# Designing a minibinder against a CBS domain-containing protein

The target was a CBS domain-containing protein from a candidate division NC10 bacterium.

Target sequence: MASTNAPSAGGGMNLGDLMNTKPVTVRPTETVAAAAKRMRDEGVGCVVVTNSTRKPIGILTDRDIVLAVVAEGRLPEATRVEEVMCRHVISGRPTHSLMDAAMKMAEASIRRLPIVDDQGRMVGLVSVDDLLVILITELSNISAAIAGPSKILTT

Starting binder sequence: MSETKEEIKAFLRVLELMMEEVEEMKERNKNNGDASPKALEELQEELEENKAMFLKFLKEEEEKQ

This is the structural model for those sequences.
């Protein structure tokens, strides 16, 4: 008896199965200098900005620091993260599919997706590189299904 | 407006995002060697093959018009 819960071509795997559960975060009131040191010490190019209730309210990248702080002649020690962070945060849920998340990320032109619980608190982070191998397989399966003119001949 | 054509376009946008990420990984790899150059080249080849297939499907859908 086949279950209707069988994985689709897009896979039964969801964001909770892949997400980084220990993403690097900073507070909005921290300085850009402190954020940059956190990036260096943790070996990451991106931090999620969280408020006092652990909700993602922004994203700051090393490129943002170069362009919005250094290139603008601002002092990293005197500039707060909230002054330069990207406030356009889009998030996902652990139960969302990988392909739907990838489509969301592609439409928004983002490469990192905070994952939140039912209360909007961050529980993980997914990046495009985490998804690459699985999505290539899923897309290859989809293209094979579309191209399957031999399906008619084999039945 | 075909739903099949819109689905193909959405897959192409995902493929473009993934190809951009692989290019960025290749640039980082030149500087610090985070991933095998062969593994990145294989990912790029698979993405290019997938993109070529979905572009072919899109062209075929447009010719049905």
């Amino acid at each position: 008896m086949a279950s209707t819960n069988a994985p689709s071509a897009g896979g039964g795997m969801n964001l909770g199965d892949l997400m980084n559960t220990k993403p690097v975060t900073v507070r909005p009131t921290e300085t850009v200098a402190a954020a940059a040191k956190r990036m260096r010490d943790e070996g990451v190019g991106c931090v999620v900005v969280t408020n006092s209730t652990r909700k993602p309210i922004g994203i700051l990248t090393d490129r943002d620091i170069v362009l919005a702080v250094v290139a603008e002649g601002r002092l990293p020690e005197a500039t707060r993260v909230e002054e330069v962070m990207c406030r356009h945060v889009i998030s996902g849920r652990p139960t969302h599919s990988l392909m739907d998340a990838a489509m969301k990320m592609a439409e928004a032109s983002i490469r990192r997706l905070p994952i939140v619980d039912d209360q909007g608190r961050m529980v993980g982070l997914v990046s495009v590189d985490d998804l690459l191998v699985i999505l290539i397989t899923e897309l290859s399966n989809i293209s094979a299904a579309i191209a399957g003119p031999s399906k008619i001949l084999t039945t | 407006m075909s739903e099949t054509k819109e689905e193909i376009k959405a897959f192409l946008r995902v493929l473009e995002l993934m190809m951009e990420e692989v290019e960025e990984m290749k640039e980082r790899n030149k500087n610090n060697g985070d991933a095998s150059p062969k593994a990145l080249e294989e990912l790029q080849e698979e993405l290019e093959e997938n993109k070529a297939m979905f572009l072919k499907f899109l062209k075929e859908e447009e010719e049905k018009q």

Every structure and binding effect described here came from prediction, so each is a plausible estimate rather than a measurement.

## Candidate 1: L17M

Leu17, on the binder's first helix, lay against the target's Met105, Ala106 and Val128. Its replacement with methionine was predicted to be advantageous, and the candidate became the working design. Met17 kept those partners and also reached Ala102, although the binder's Arg13 lost its salt bridge to target Glu107. The longer, flexible side chain probably fitted this hydrophobic patch more fully.

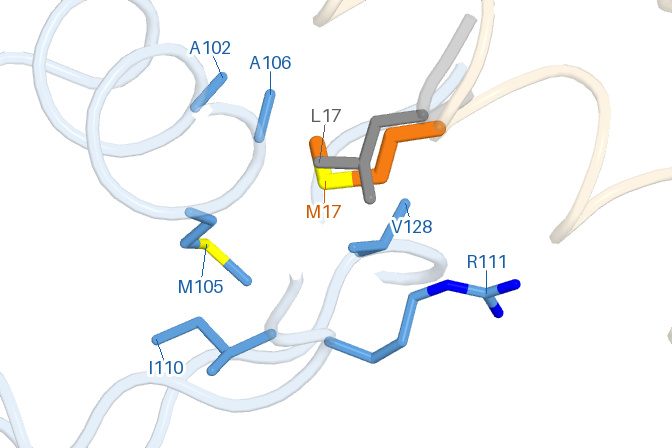
L17M beside target Ala102, Met105, Ala106 and Val128, with the old side chain gray, the new one orange and target residues blue. The close-ups each come from a single predicted structure, whose polar contacts are dashed; the text counts only contacts that most of the models share.

## Candidate 2: E42M

Glu42, on the binder's second helix, had no consistent contact with the target. Methionine here was strongly disfavored by the calculation, and the working design was retained. The candidate could not be placed reliably on the target, a result the contacts did not explain.

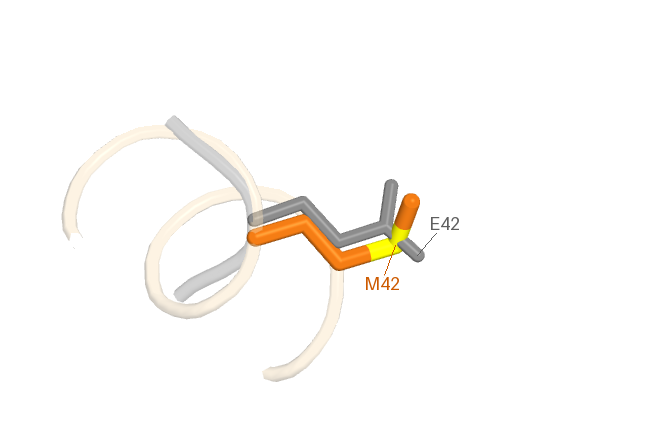
E42M laid onto the earlier design's pose, with no target residue close enough to draw.

## Candidate 3: F11Y, E46K and M53I

The binder's Phe11 sat among target Met99, Met103, Leu139 and Ile142, while Glu46 touched Ile136 and Met53 grazed Ser143. Together, the replacements were predicted to be tolerated, but with no real gain they were not kept.

Tyr11 and Lys46 preserved the old contacts. Ile53 rested against target Ser143 and Ile146, and the binder's Asn50 gained a hydrogen bond to Ser143, but its Phe57 lost target Ser143 and Ala147. Gains and losses may have canceled.

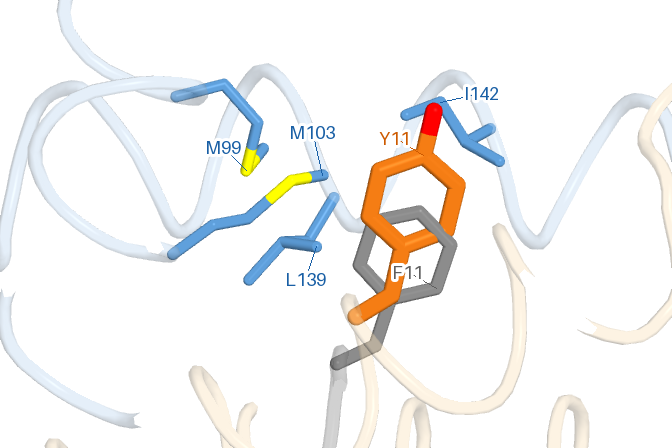
F11Y among target Met99, Met103, Leu139 and Ile142.

## Candidate 4: M17W, F54V and F57L

Met17 covered the target patch from Ala102 to Val128. On the binder's second helix, Phe54 touched target Leu139, Ile142 and Ser143, and Phe57 touched Ser143, Ile146 and Ala147. Computed binding fell sharply, and the candidate was dropped. No dependable binding arrangement emerged. Tryptophan may have crowded one patch while the smaller residues underfilled another, but their effects could not be separated.

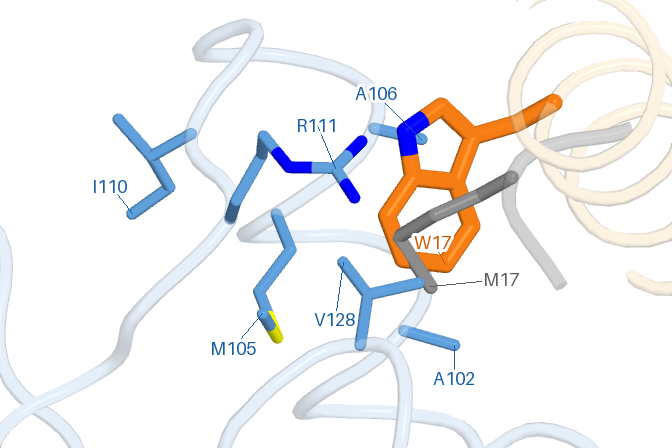
M17W near target Ala102, Met105, Ala106 and Val128.

## Candidate 5: R13Q, E21N and L47I

The binder's Arg13 only brushed target Ala106 and Glu107, and Leu47 touched Ile136. Glu21 formed a salt bridge with target Arg111 and lay against Val128 and the similarly charged Asp129. The combination was predicted to be severely damaging and was set aside. The binder's position became uncertain. Losing the charge pairing with Arg111 was one possible cause, although either other replacement could have contributed.

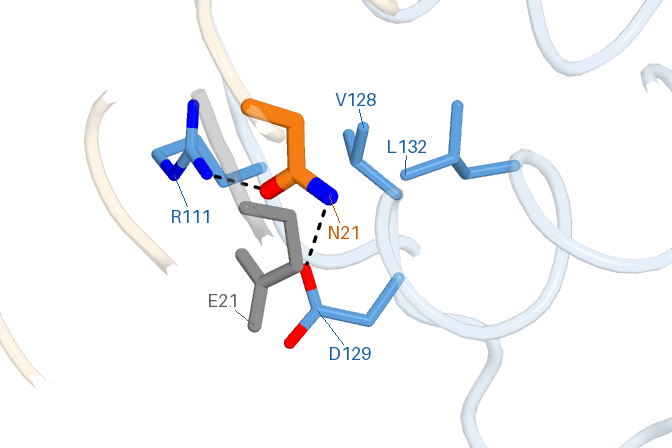
E21N near target Arg111, Val128 and Asp129.

## Candidate 6: V14M

Val14, on the binder's first helix, contacted target Ala102 and Met103. With methionine in its place, the modelled interaction got weaker, so valine stayed.

Met14 additionally reached target Met99, Leu135 and Leu139, and the bridge from binder Arg13 to Glu107 returned, but the binder's Phe11 lost Met103. The larger side chain may have disturbed its neighbor's fit, showing how extra contacts can come at a cost.

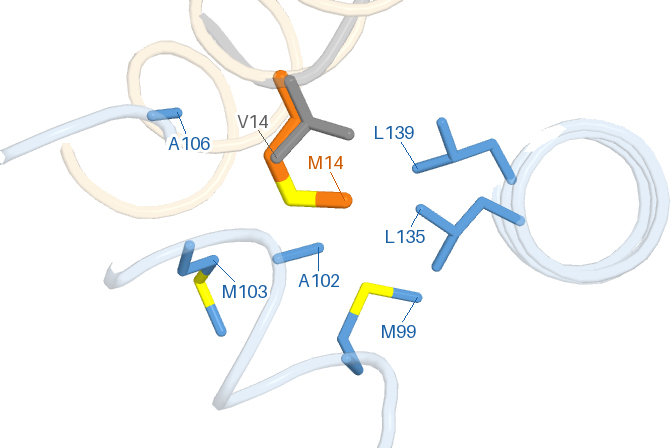
V14M among target Met99, Ala102, Met103, Leu135 and Leu139.

## Candidate 7: V14A, M18V and F54M

Val14 met target Ala102 and Met103, Met18 met Leu132, Leu135 and Ile136, and Phe54 met Leu139, Ile142 and Ser143. These replacements were predicted to destabilize the complex greatly, and none was adopted. The calculation could not settle on a trustworthy complex. All three side chains had shrunk, so too little hydrophobic bulk may have remained to fill the interface.

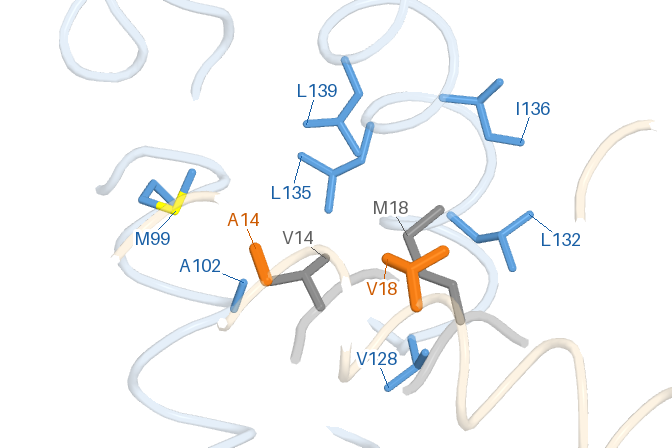
M18V and V14A near target Ala102, Leu132, Leu135 and Ile136.

## Candidate 8: M18F, N50K and F54W

Met18 and Phe54 lay against the target stretch from Leu132 to Ser143, and the binder's Asn50 hydrogen-bonded to both the side chain and backbone of target Ser140. Computed binding went down, leaving the working design unchanged.

Phe18 gained target Val128 and Leu131 but lost Ile136, while Trp54 traded Leu139 and Ser143 for Ile146. Lys50 still bonded to Ser140, though no longer to its backbone. The bulkier rings, the altered hydrogen bonding or both could have been responsible.

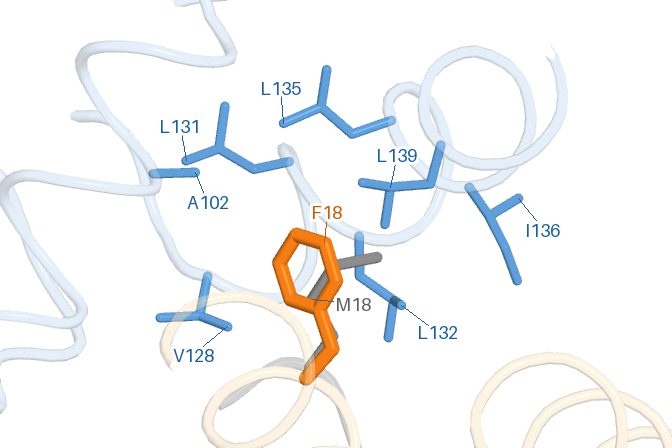
M18F among target Val128, Leu131, Leu132, Leu135 and Ile136.

## Candidate 9: N50V

This replacement changed only Asn50, the binder's hydrogen-bonding partner for target Ser140. It was predicted to be highly damaging, and asparagine was retained. No credible placement of the binder was found. Valine has no polar side-chain group, which suggested that the bonds to Ser140 helped hold the second helix in position.

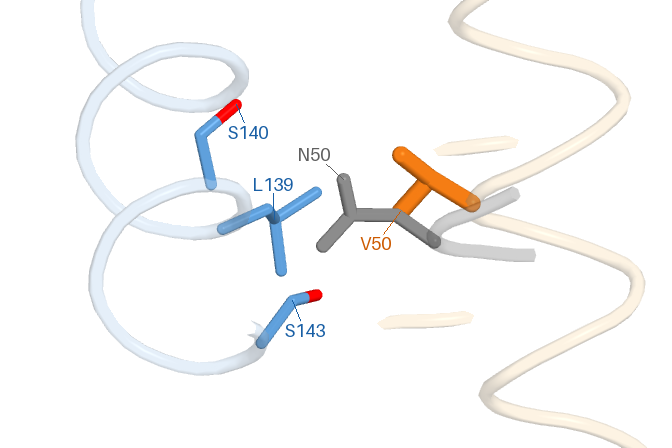
N50V beside target Leu139, Ser140 and Ser143.

## Candidate 10: M18H, E21F and N50I

The binder's Met18 touched target Leu132, Leu135 and Ile136, Glu21 paired with Arg111, and Asn50 bonded to Ser140. The calculation heavily disfavored the candidate, which was discarded. Its position on the target was unresolved. A polar ring had entered a hydrophobic site while two polar partners had become nonpolar, and any of these mismatches might have mattered.

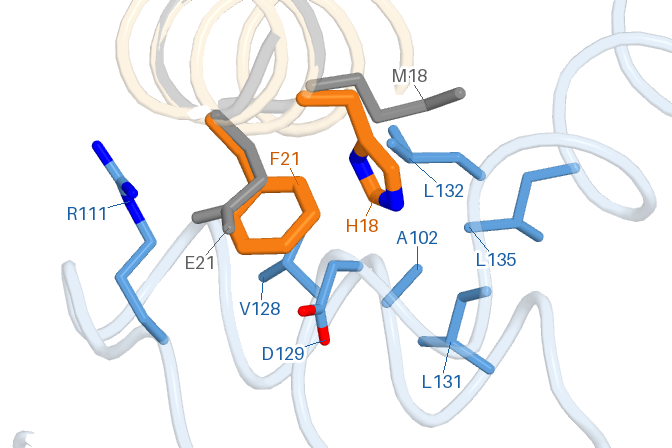
M18H and E21F laid onto the earlier design's pose, near target Arg111, Asp129, Leu132 and Leu135.

## Candidate 11: E20D, E46K and N50S

The binder's Glu20 formed a salt bridge with target Arg111, Glu46 lay beside Ile136, and Asn50 engaged Ser140. The modelled interaction became much weaker, and the replacements were not carried forward.

Asp20 and Lys46 kept their contacts, but Ser50 lost the hydrogen bonds and merely skimmed target Leu139. Since E46K had appeared in a tolerated combination, the short serine was the likeliest cause, though it was not tested alone.

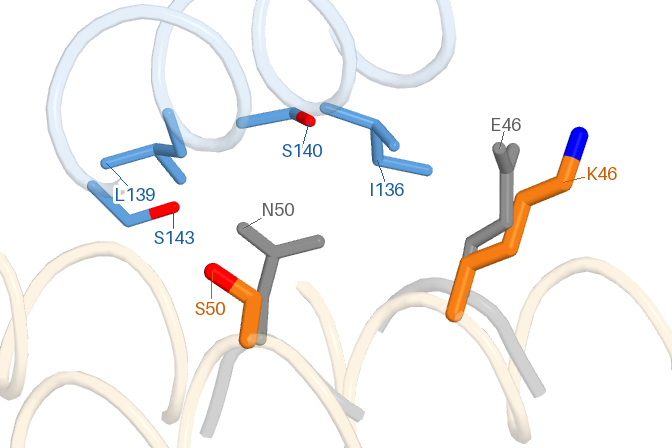
N50S and E46K near target Ile136, Leu139, Ser140 and Ser143.

## Candidate 12: M17L, E21R and N50S

Met17 contacted target Ala102, Met105, Ala106 and Val128, while Glu21 and Asn50 made their polar links to Arg111 and Ser140. The set was predicted to destabilize the complex severely, so the working design stood. No reliable complex was obtained. Besides undoing the earlier gain at position 17 and shortening residue 50, it put a positive charge near target Arg111, which may have caused repulsion.

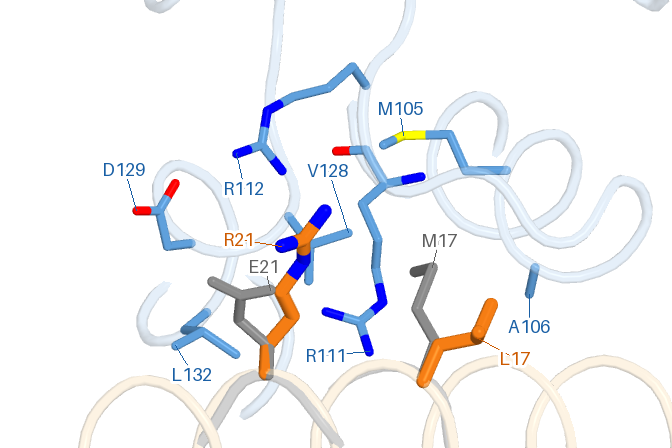
E21R and M17L laid onto the earlier design's pose, near target Met105, Ala106, Arg111 and Asp129.

## Candidate 13: M18L, L43M and M53I

Met18 touched target Leu132, Leu135 and Ile136. On the binder's second helix, Leu43 also touched Ile136, and Met53 made slight contact with Ser143. Computed binding went up, and all three replacements joined L17M in the working design.

Leu18 gave up target Ile136, Met43 spanned Leu132 and Ile136, and Ile53 covered Ser143, Ile146 and Ala147, taking over contacts that the binder's Phe57 lost. Binder Arg13 regained its bridge to Glu107, Val14 reached Met99, and Glu46 bonded to Ser140. The helices probably fitted the surface better, but no single replacement could be credited.

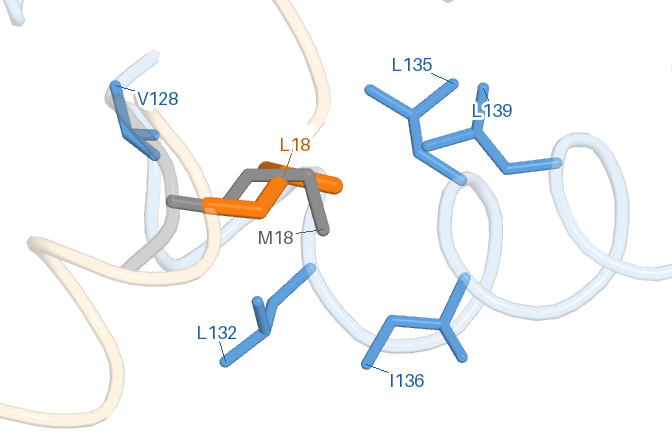
M18L near target Leu132, Leu135 and Ile136.

## Candidate 14: I8E

Ile8, early in the binder's first helix, rested against target Ile146. Glutamate here was predicted to be very damaging and was rejected. Glu8 made no lasting target contact, and the binder's Asn50 no longer nestled against Ser143. A charged group probably suited this hydrophobic spot poorly.

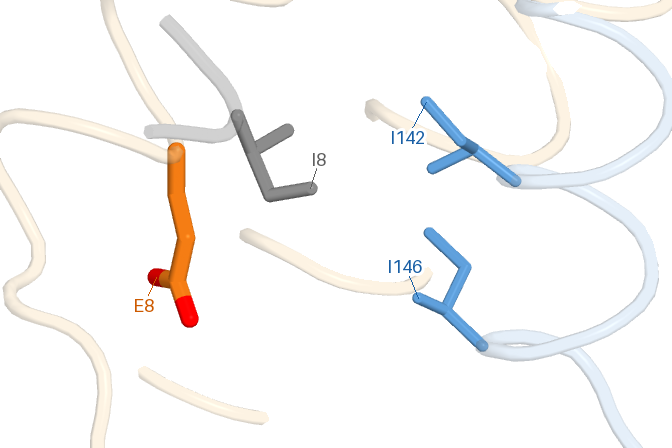
I8E beside target Ile142 and Ile146.

## Candidate 15: I53V

The binder's Ile53 lay across target Ser143, Ile146 and Ala147. Shortening it to valine left computed binding essentially unchanged, and isoleucine remained. Val53 lost only Ala147, suggesting that this contact contributed little.

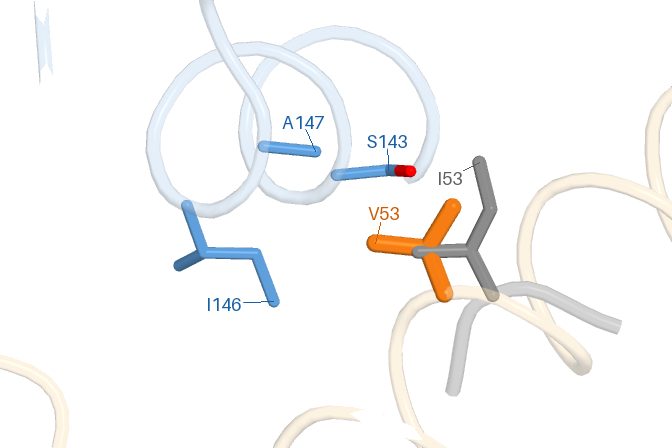
I53V beside target Ser143, Ile146 and Ala147.

## Candidate 16: L18M, L47F and F54Y

The binder's Leu18 touched target Leu132 and Leu135, Leu47 touched Ile136, and Phe54 touched Leu139, Ile142, Ser143 and Ile146. The candidate was disfavored by the calculation and was not kept.

Met18 added target Val128 and Leu131, Phe47 added Leu132, and Tyr54 formed a hydrogen bond to the backbone of Leu139. These added contacts did not account for the decline, though crowding around Leu132 was a possibility.

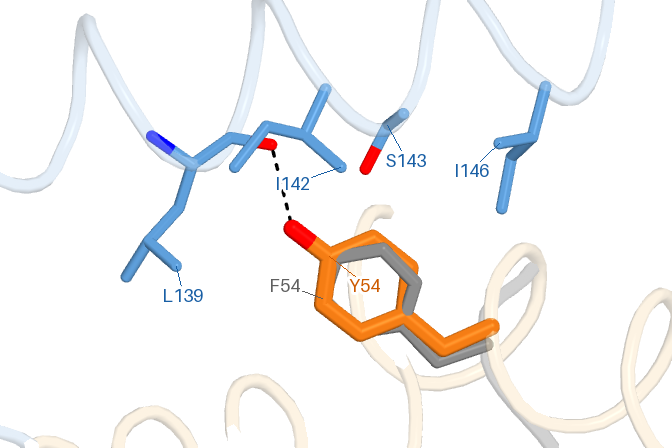
F54Y among target Leu139, Ile142, Ser143 and Ile146.

## Candidate 17: I53L

Ile53, still against target Ser143, Ile146 and Ala147, was exchanged for leucine. This was predicted to be tolerated without benefit, so the working design stayed as it was. Leu53 touched only Ser143, which the binder's Phe57 also regained as Asn50 loosened against it. Neighboring side chains may have compensated for one another.

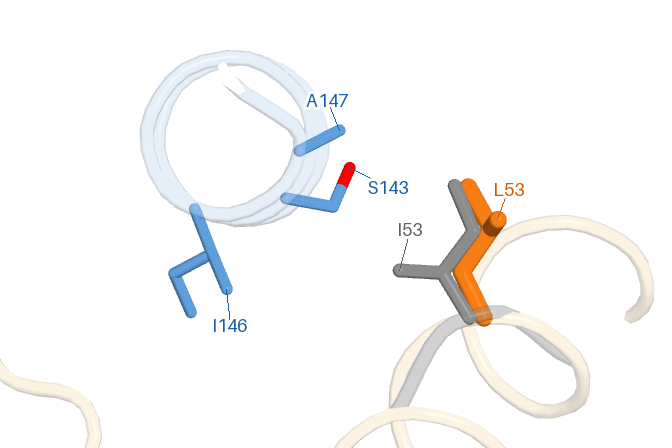
I53L beside target Ser143, Ile146 and Ala147.

## The final design

Candidate 13 was the best overall. It carried L17M, M18L, L43M and M53I, had a confidently modelled interface, and was predicted to bind better than the starting design.

Final binder sequence: MSETKEEIKAFLRVLEMLMEEVEEMKERNKNNGDASPKALEEMQEELEENKAIFLKFLKEEEEKQ

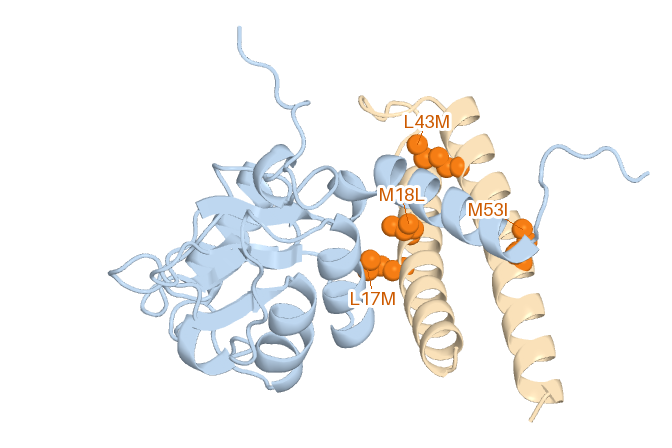
The final complex, with the target pale blue, the binder pale orange and the side chains that differ from the start as orange spheres.

## What this target wants from a binder

The predictions favored hydrophobic side chains of well-matched size against the target's helices. On the binder's first helix, these were Ile8 at target Ile146, Phe11 and compact Val14 around Met99 and Met103, flexible Met17 between Ala102 and Val128, and Leu18 at Leu132 and Leu135. On the second, Met43 and Leu47 covered target Ile136, and Phe54 covered Leu139 through Ile146. Position 53 accepted isoleucine, valine or leucine.

Among polar contacts, the calculations most clearly favored binder Asn50, bonded to target Ser140 and Ser143. Every candidate that replaced it fared worse. Binder Glu21 and Glu24 paired with target Arg111, and Arg13 with Glu107. Keeping Glu21 appeared prudent, although it was only changed alongside other residues.

The predictions argued against glutamate at binder position 8, methionine at 14 or 42, losing Asn50, and shrinking several hydrophobic residues together. Larger side chains that added contacts were not reliably favored, so how well each residue fitted with its neighbors appeared to matter more than how much it touched.